# Side-chain replacements in a minibinder against an SRCR domain-containing protein

The target was an SRCR domain-containing protein from Gnathostomata: MEEGIIRLMNGSGPHEGRVEVFHDRHWGTVCDDGWDKKDGDVVCRMLGFRGIEEIYRMAAFGQGKGRIWMDDVACKGTEDSLLQCSFSSWGKTNCGHAEDAGVKCLRQ

The starting design was a 75-residue minibinder: SKEKKFFKEFKKYRKKFIKEAKKLIKNGDIKAAEKAKIYYKKAMRLLRQNPKYAKLADPLISLYRKVIRKERALQ

All structures and changes in binding reported here were predicted, and none was measured.

## The binder's arginines

The first mutant carried R48->P/R72->F. On binder helix 2, R48 had formed salt bridges with target D32, D33 and E99 and rested against M58. On helix 3, R72 had hydrogen-bonded to the target backbone at D72, S86 and F87. Predicted affinity for this mutant fell sharply, and the starting design remained the parent. No reliable bound structure emerged. Proline tends to break helices and phenylalanine cannot supply arginine's hydrogen bonds, so either replacement could have been responsible.

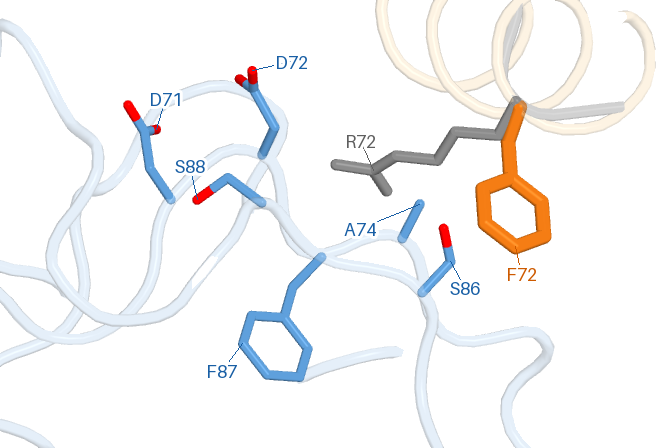
R72->F overlaid on the parent's pose, with the old side chain in gray, the new one in orange, and target D71, D72, A74, S86, F87 and S88 in blue. In every panel, a dashed line is a polar contact in that particular model; some don't hold up in repeat predictions, and the text doesn't count them.

R14->E reversed a charge on binder helix 1, where the arginine had no lasting contact with the target. The binder with R14->E was expected to bind more avidly than the parent, and it became the new parent. The glutamate made no lasting contact either, so direct interactions did not explain the gain. An added acid may have eased repulsion within this helix, which was rich in lysine.

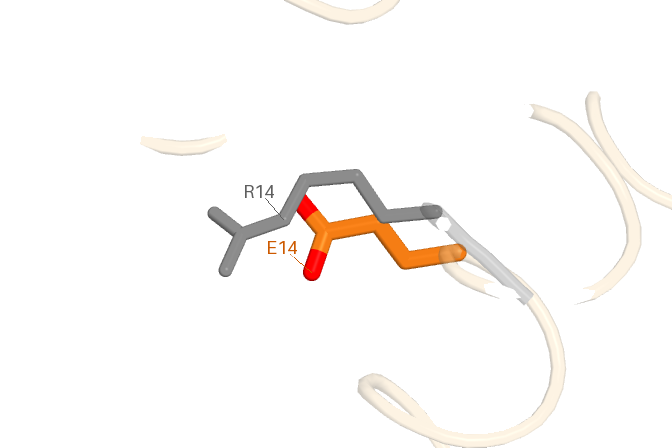
R14->E, with no target residue near enough to draw.

## Around target G34 and R57

In R45->P/I61->V, binder R45 on helix 2 had no regular partner, while I61 on helix 3 had nestled against target G34 and R57. With both replacements in place, the modelled binder appeared to underperform the parent by a wide margin, and neither was kept. The mutant could not be placed on the target with confidence. A proline within helix 2 was a plausible cause, although its effect could not be separated from that of the smaller valine.

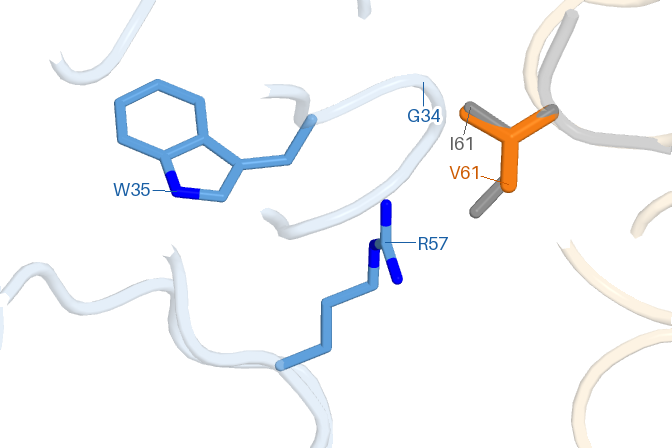
I61->V superimposed on the parent's pose, beside target G34, W35 and R57.

I61->T alone put a smaller, polar side chain where the isoleucine had met target G34 and R57. With this replacement, binding was predicted to be far poorer, so the parent stood. There was no dependable complex in which to inspect the threonine. Losing nonpolar surface may have mattered in this particular sequence, but that did not establish a general need for isoleucine.

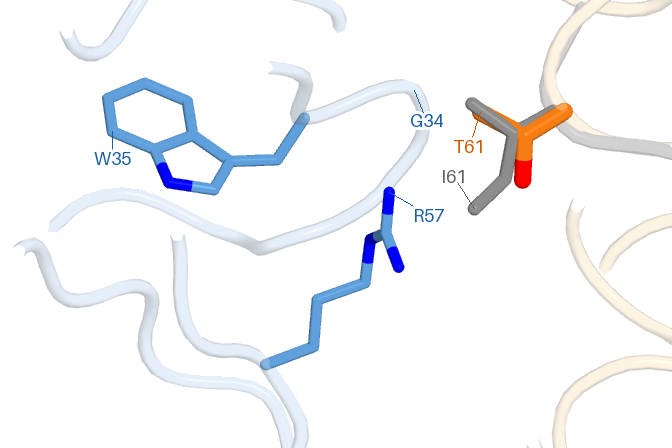
I61->T laid over the parent's pose, with target G34, W35 and R57.

I61->T/E71->Y combined the same replacement with one farther along helix 3, where binder E71 had not engaged the target. For this binder, the pair helped predicted binding, and both were carried forward. Binder T61 leaned on target G34, Y71 found no steady partner, and binder K37 gained salt bridges to target D71 and D72.

Only E71->Y distinguished this mutant from the previous one, so it made the difference when threonine was present. Removing a negative charge may have suited the acidic target surface, although no direct contact accounted for the effect.

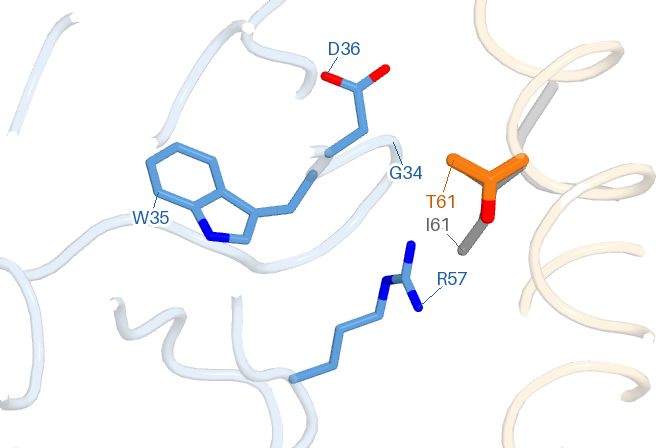
I61->T beside target G34, W35, D36 and R57.

## The target's acidic side chains and exposed backbone

The next mutant was R45->N/R65->Y. Binder R45 had only grazed target E99. Binder R65, on helix 3, had hydrogen-bonded to the backbone of target G34, V73 and C75 and formed salt bridges with D36 and D39. When introduced into the parent, the pair severely impaired computed binding and was dropped. No trustworthy binding mode was found. The loss of R65 was the likelier cause, since tyrosine has neither the positive charge nor the spread of hydrogen-bond donors that arginine offers.

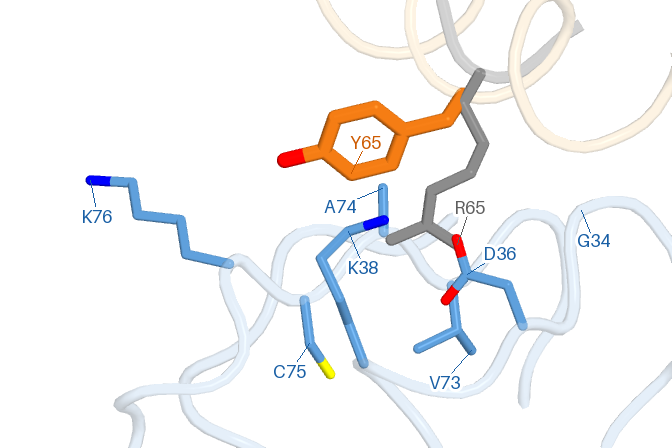
R65->Y among target G34, D36, K38, V73, A74, C75 and K76.

K37->A/R72->N removed positive charge from binder helices 2 and 3. K37 had paired with target D33, D71 and D72 and hydrogen-bonded to N94. Binder R72 had hydrogen-bonded to target S86 and the backbone of D72, while lying against F87. Predicted affinity dropped steeply, and the parent was retained. The bound arrangement was left uncertain. Alanine cannot balance a cluster of aspartates, and asparagine was probably too short to reach the arginine's partners, so both may have contributed.

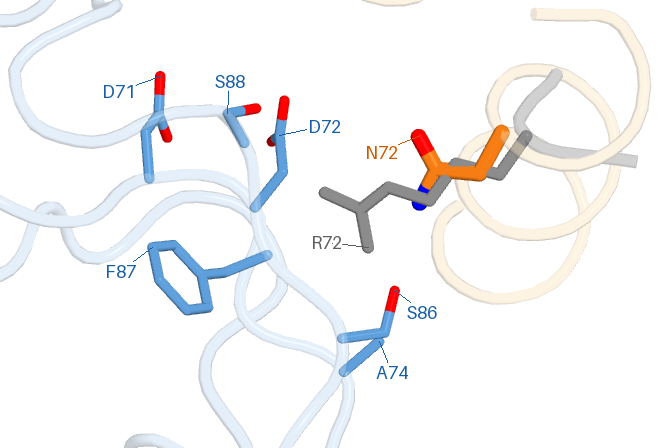
R72->N overlaid on the parent's pose, with target D71, D72, A74, S86, F87 and S88.

## Helix 1 and the margins of the interface

K15->I/L60->I altered binder helices 1 and 3 at positions with no sustained target contact. This mutant was predicted to bind more avidly than the parent and took its place. Neither isoleucine settled against the target, but binder R48 gained a contact with target A98. A shift in how the helices fitted together could have been responsible, though neither replacement was tested alone.

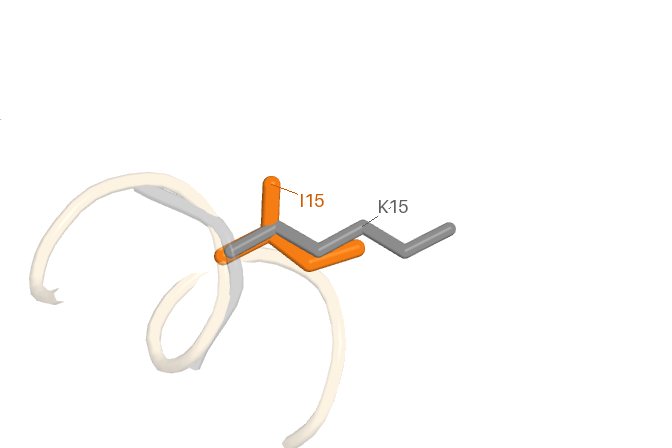
K15->I, with no target residue within drawing distance.

F17->L/S62->D also changed helices 1 and 3, again where neither old residue had a regular target partner. With the pair in place, the binder appeared to match the parent in predicted binding, and the parent was kept. The new D62 lay near the like-charged target D36, while binder R72 came to rest against target D72. The repulsion may have been mild, or offset by other changes.

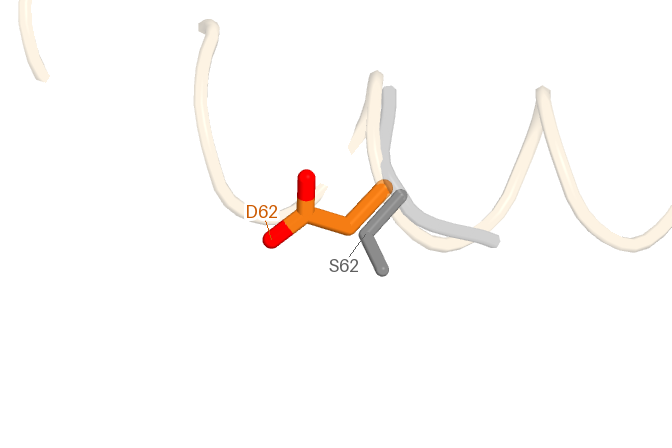
S62->D, shown without target residues because none was close enough to draw.

F17->L/R69->E joined the same leucine to a charge reversal on helix 3. In the parent, neither F17 nor R69 touched the target consistently. With these replacements, binding was computed to be much poorer, and they were set aside. No convincing complex was available to explain why. F17->L had been tolerated in the preceding mutant, which suggested that the trouble came from glutamate in this setting or from the combination.

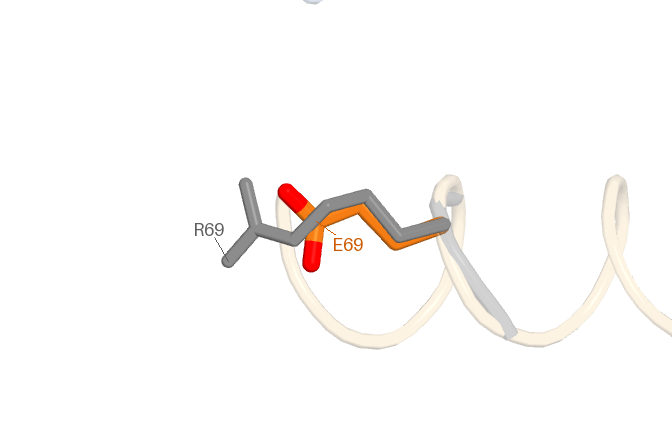
R69->E superimposed on the parent's pose, with no target residue near enough to show.

N27->K/R45->A added a positive charge to binder helix 1 and removed one from helix 2, at sites without persistent target contacts. For this binder, the pair was neutral for predicted binding and was not adopted. Neither new side chain engaged the target, although binder R72 again settled against target D72. The arginine at position 45 therefore seemed dispensable, which fitted the suspicion that proline and the loss of R65 had harmed the earlier mutants involving that position.

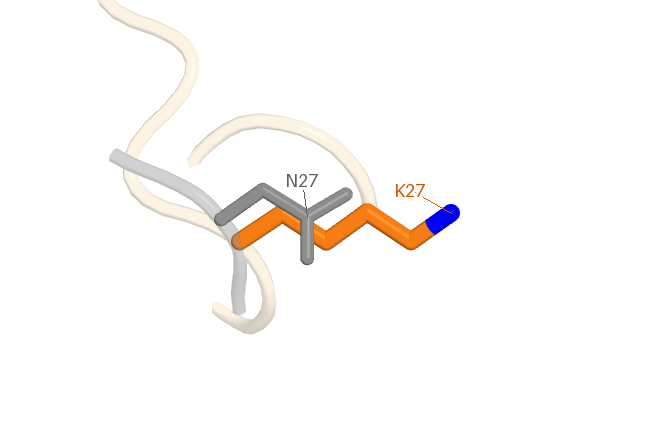
N27->K, with no target residue close enough to appear.

## The charged faces of helices 2 and 3

K41->N shortened and neutralized a helix 2 lysine that had lain against target D33 and N94 and formed salt bridges with D33 and E99. Introduced on its own, it greatly impaired modelled binding, so the lysine stayed. The mutant had no well-defined position on the target. Because this was a single replacement, the loss could be assigned to binder position 41, which probably needed both reach and positive charge to span the target's acids.

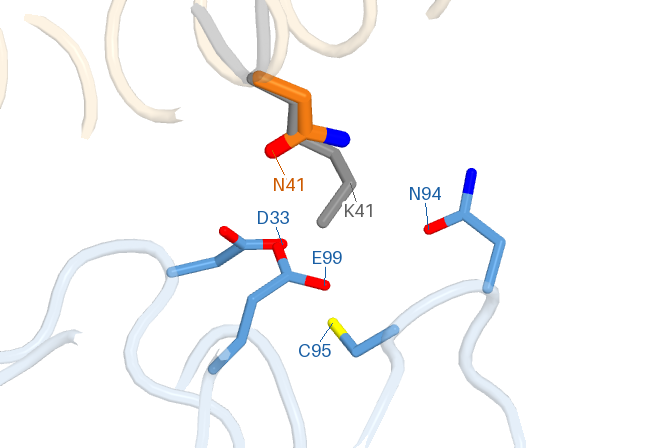
K41->N laid over the parent's pose, with target D33, N94, C95 and E99.

In L47->V/R65->G, binder L47 on helix 2 had just brushed target M58. Binder R65 had still held the target backbone at G34, V73 and C75, along with the carboxylates of D36 and D39. Predicted affinity went down heavily, and the parent was unchanged. No credible complex emerged. Glycine removed the whole arginine side chain and may also have loosened helix 3. Both mutants lacking R65 thus pointed to its importance, although each carried a second replacement.

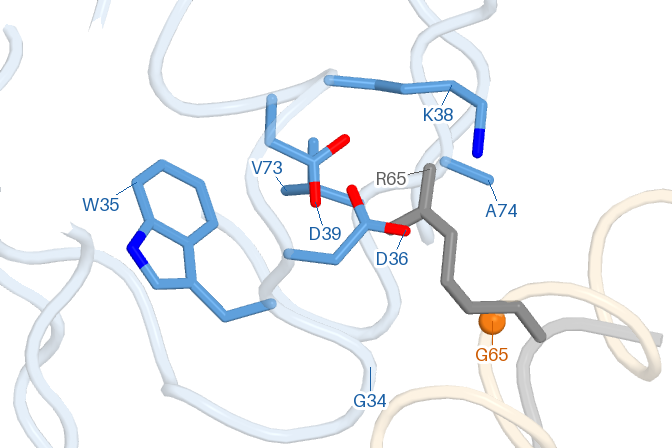
R65->G with target G34, W35, D36, K38, D39, V73 and A74.

## Outside the contact surface

Y39->N exchanged an aromatic ring for a small amide on binder helix 2, where the tyrosine had made no stable target contact. The mutant was expected to bind about as avidly as the parent and was not carried forward. N39 likewise stayed out of the interface. Unlike the same amide at position 41, it displaced no interaction with the target, which probably explained the tolerance.

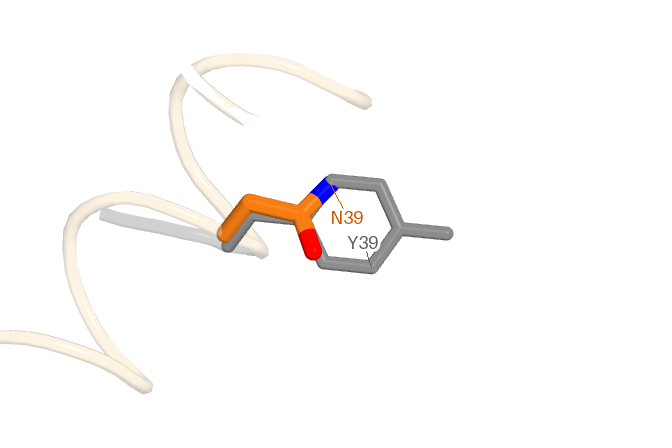
Y39->N, with no target residue in drawing range.

N27->K was then made alone, at the helix 1 asparagine that had lacked a target partner. With it in place, the modelled binder appeared to match the parent, which was retained. The lysine found no partner either, suggesting that extra positive charge offered little at a site that did not engage the target's acids.

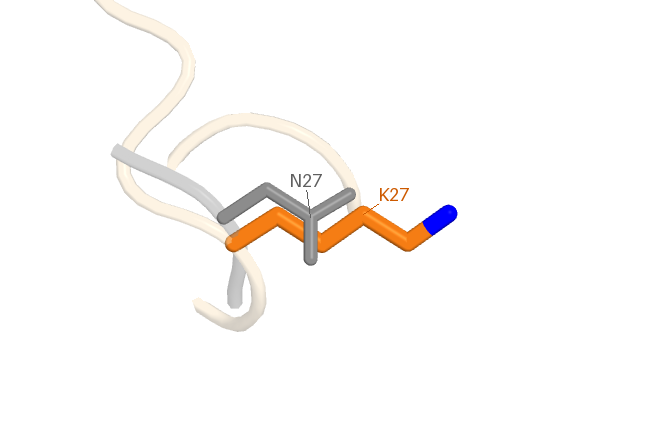
N27->K, with no target residue near enough to include.

## Beside target K38, A74 and R57

R45->K/R69->E preserved a positive charge on binder helix 2 and reversed one on helix 3. Neither arginine had a lasting target contact in the parent. With this pair, binding was predicted to be better, and the mutant became the parent. Binder K45 remained unpartnered, and E69 lightly touched target K38 and A74. Binder M44 gained packing against target M58, as did binder R72 against target D72. Meanwhile target G34 lost its backbone hydrogen bond with binder Y40 and its packing against binder R65.

A small resettling of the interface, perhaps aided by attraction between binder E69 and target K38, may have produced the gain. Since R69->E had fared very badly alongside F17->L, its value seemed to depend on the accompanying replacement.

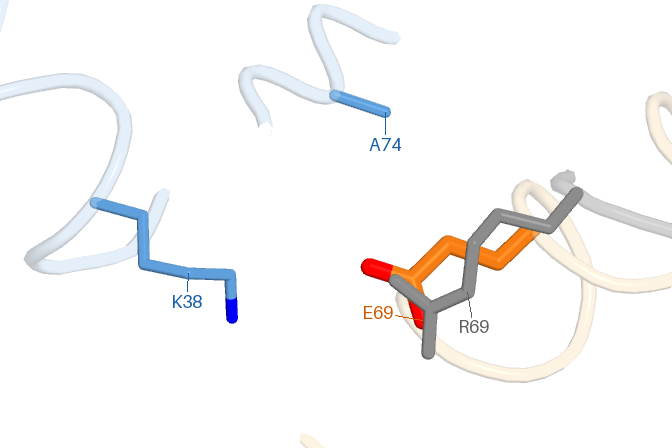
R69->E beside target K38 and A74.

I25->F/T61->V enlarged a helix 1 residue with no regular target contact and replaced the threonine that by then lay against target G34 and R57. For this binder, the pair left predicted binding about the same and was not kept. F25 stayed clear of the target, V61 kept the threonine's partners, and binder M44 lost its contact with target M58. Valine and threonine have similar shapes, so the hydroxyl at position 61 was probably not essential.

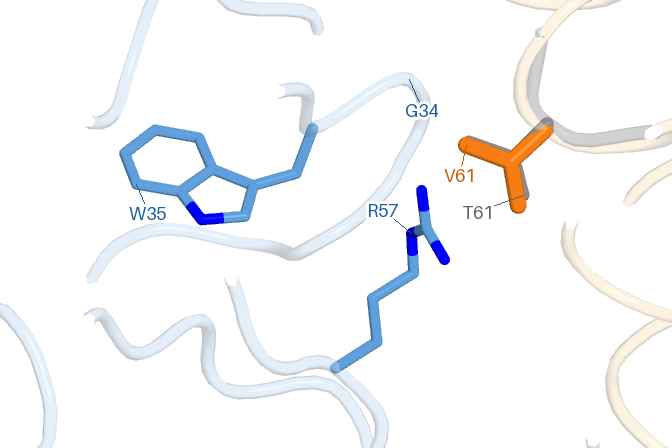
T61->V beside target G34, W35 and R57.

## The interface as a whole

The best design carried R14->E/K15->I/R45->K/L60->I/I61->T/R69->E/E71->Y and was predicted to bind far better than the starting design, with a confidently modelled interface.

Its sequence was: SKEKKFFKEFKKYEIKFIKEAKKLIKNGDIKAAEKAKIYYKKAMKLLRQNPKYAKLADPITSLYRKVIEKYRALQ

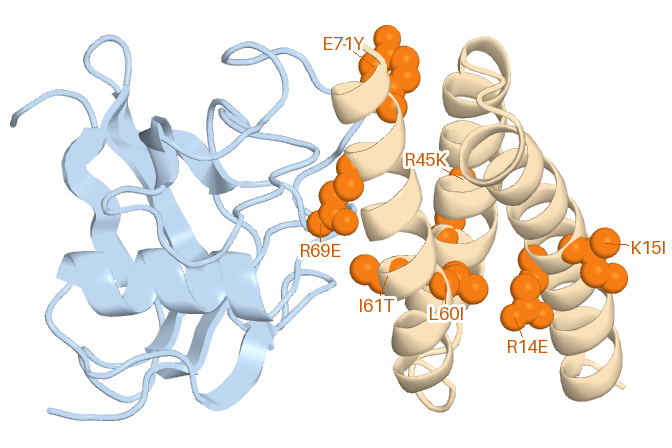
The whole final complex, with the target in pale blue, the binder in pale orange and the side chains that differ from the start as orange spheres.

The predictions favored long, positively charged side chains reaching from binder helices 2 and 3 toward a target surface made mostly of loops and rich in acids. Binder K37 paired with target D33, D71 and D72, binder K41 with target D33 and E99, and binder R48 with target E99. Arginine suited the sites with exposed backbone. Binder R65 hydrogen-bonded to target G34, V73 and C75 while pairing with D36 and D39, and binder R72 hydrogen-bonded to target D72 and S86. Of these binder positions, only K41 was tested alone.

Around those charges, the favored design placed the aromatic Y40 and Y64 against target D33, its Y64 and I68 against target D72, and its nonpolar M44 and L47 against target M58. Binder D58 supplied a negative charge for target R57. Binder position 61 accommodated the branched side chains of isoleucine, threonine or valine beside target G34, depending on the rest of the sequence.

The predictions disfavored mutants that put proline into helix 2 or traded the interface lysines and arginines for uncharged residues. Every predicted gain left those charged contacts' side chains in place and came from replacements beside or away from them, whose effects were best judged in combination.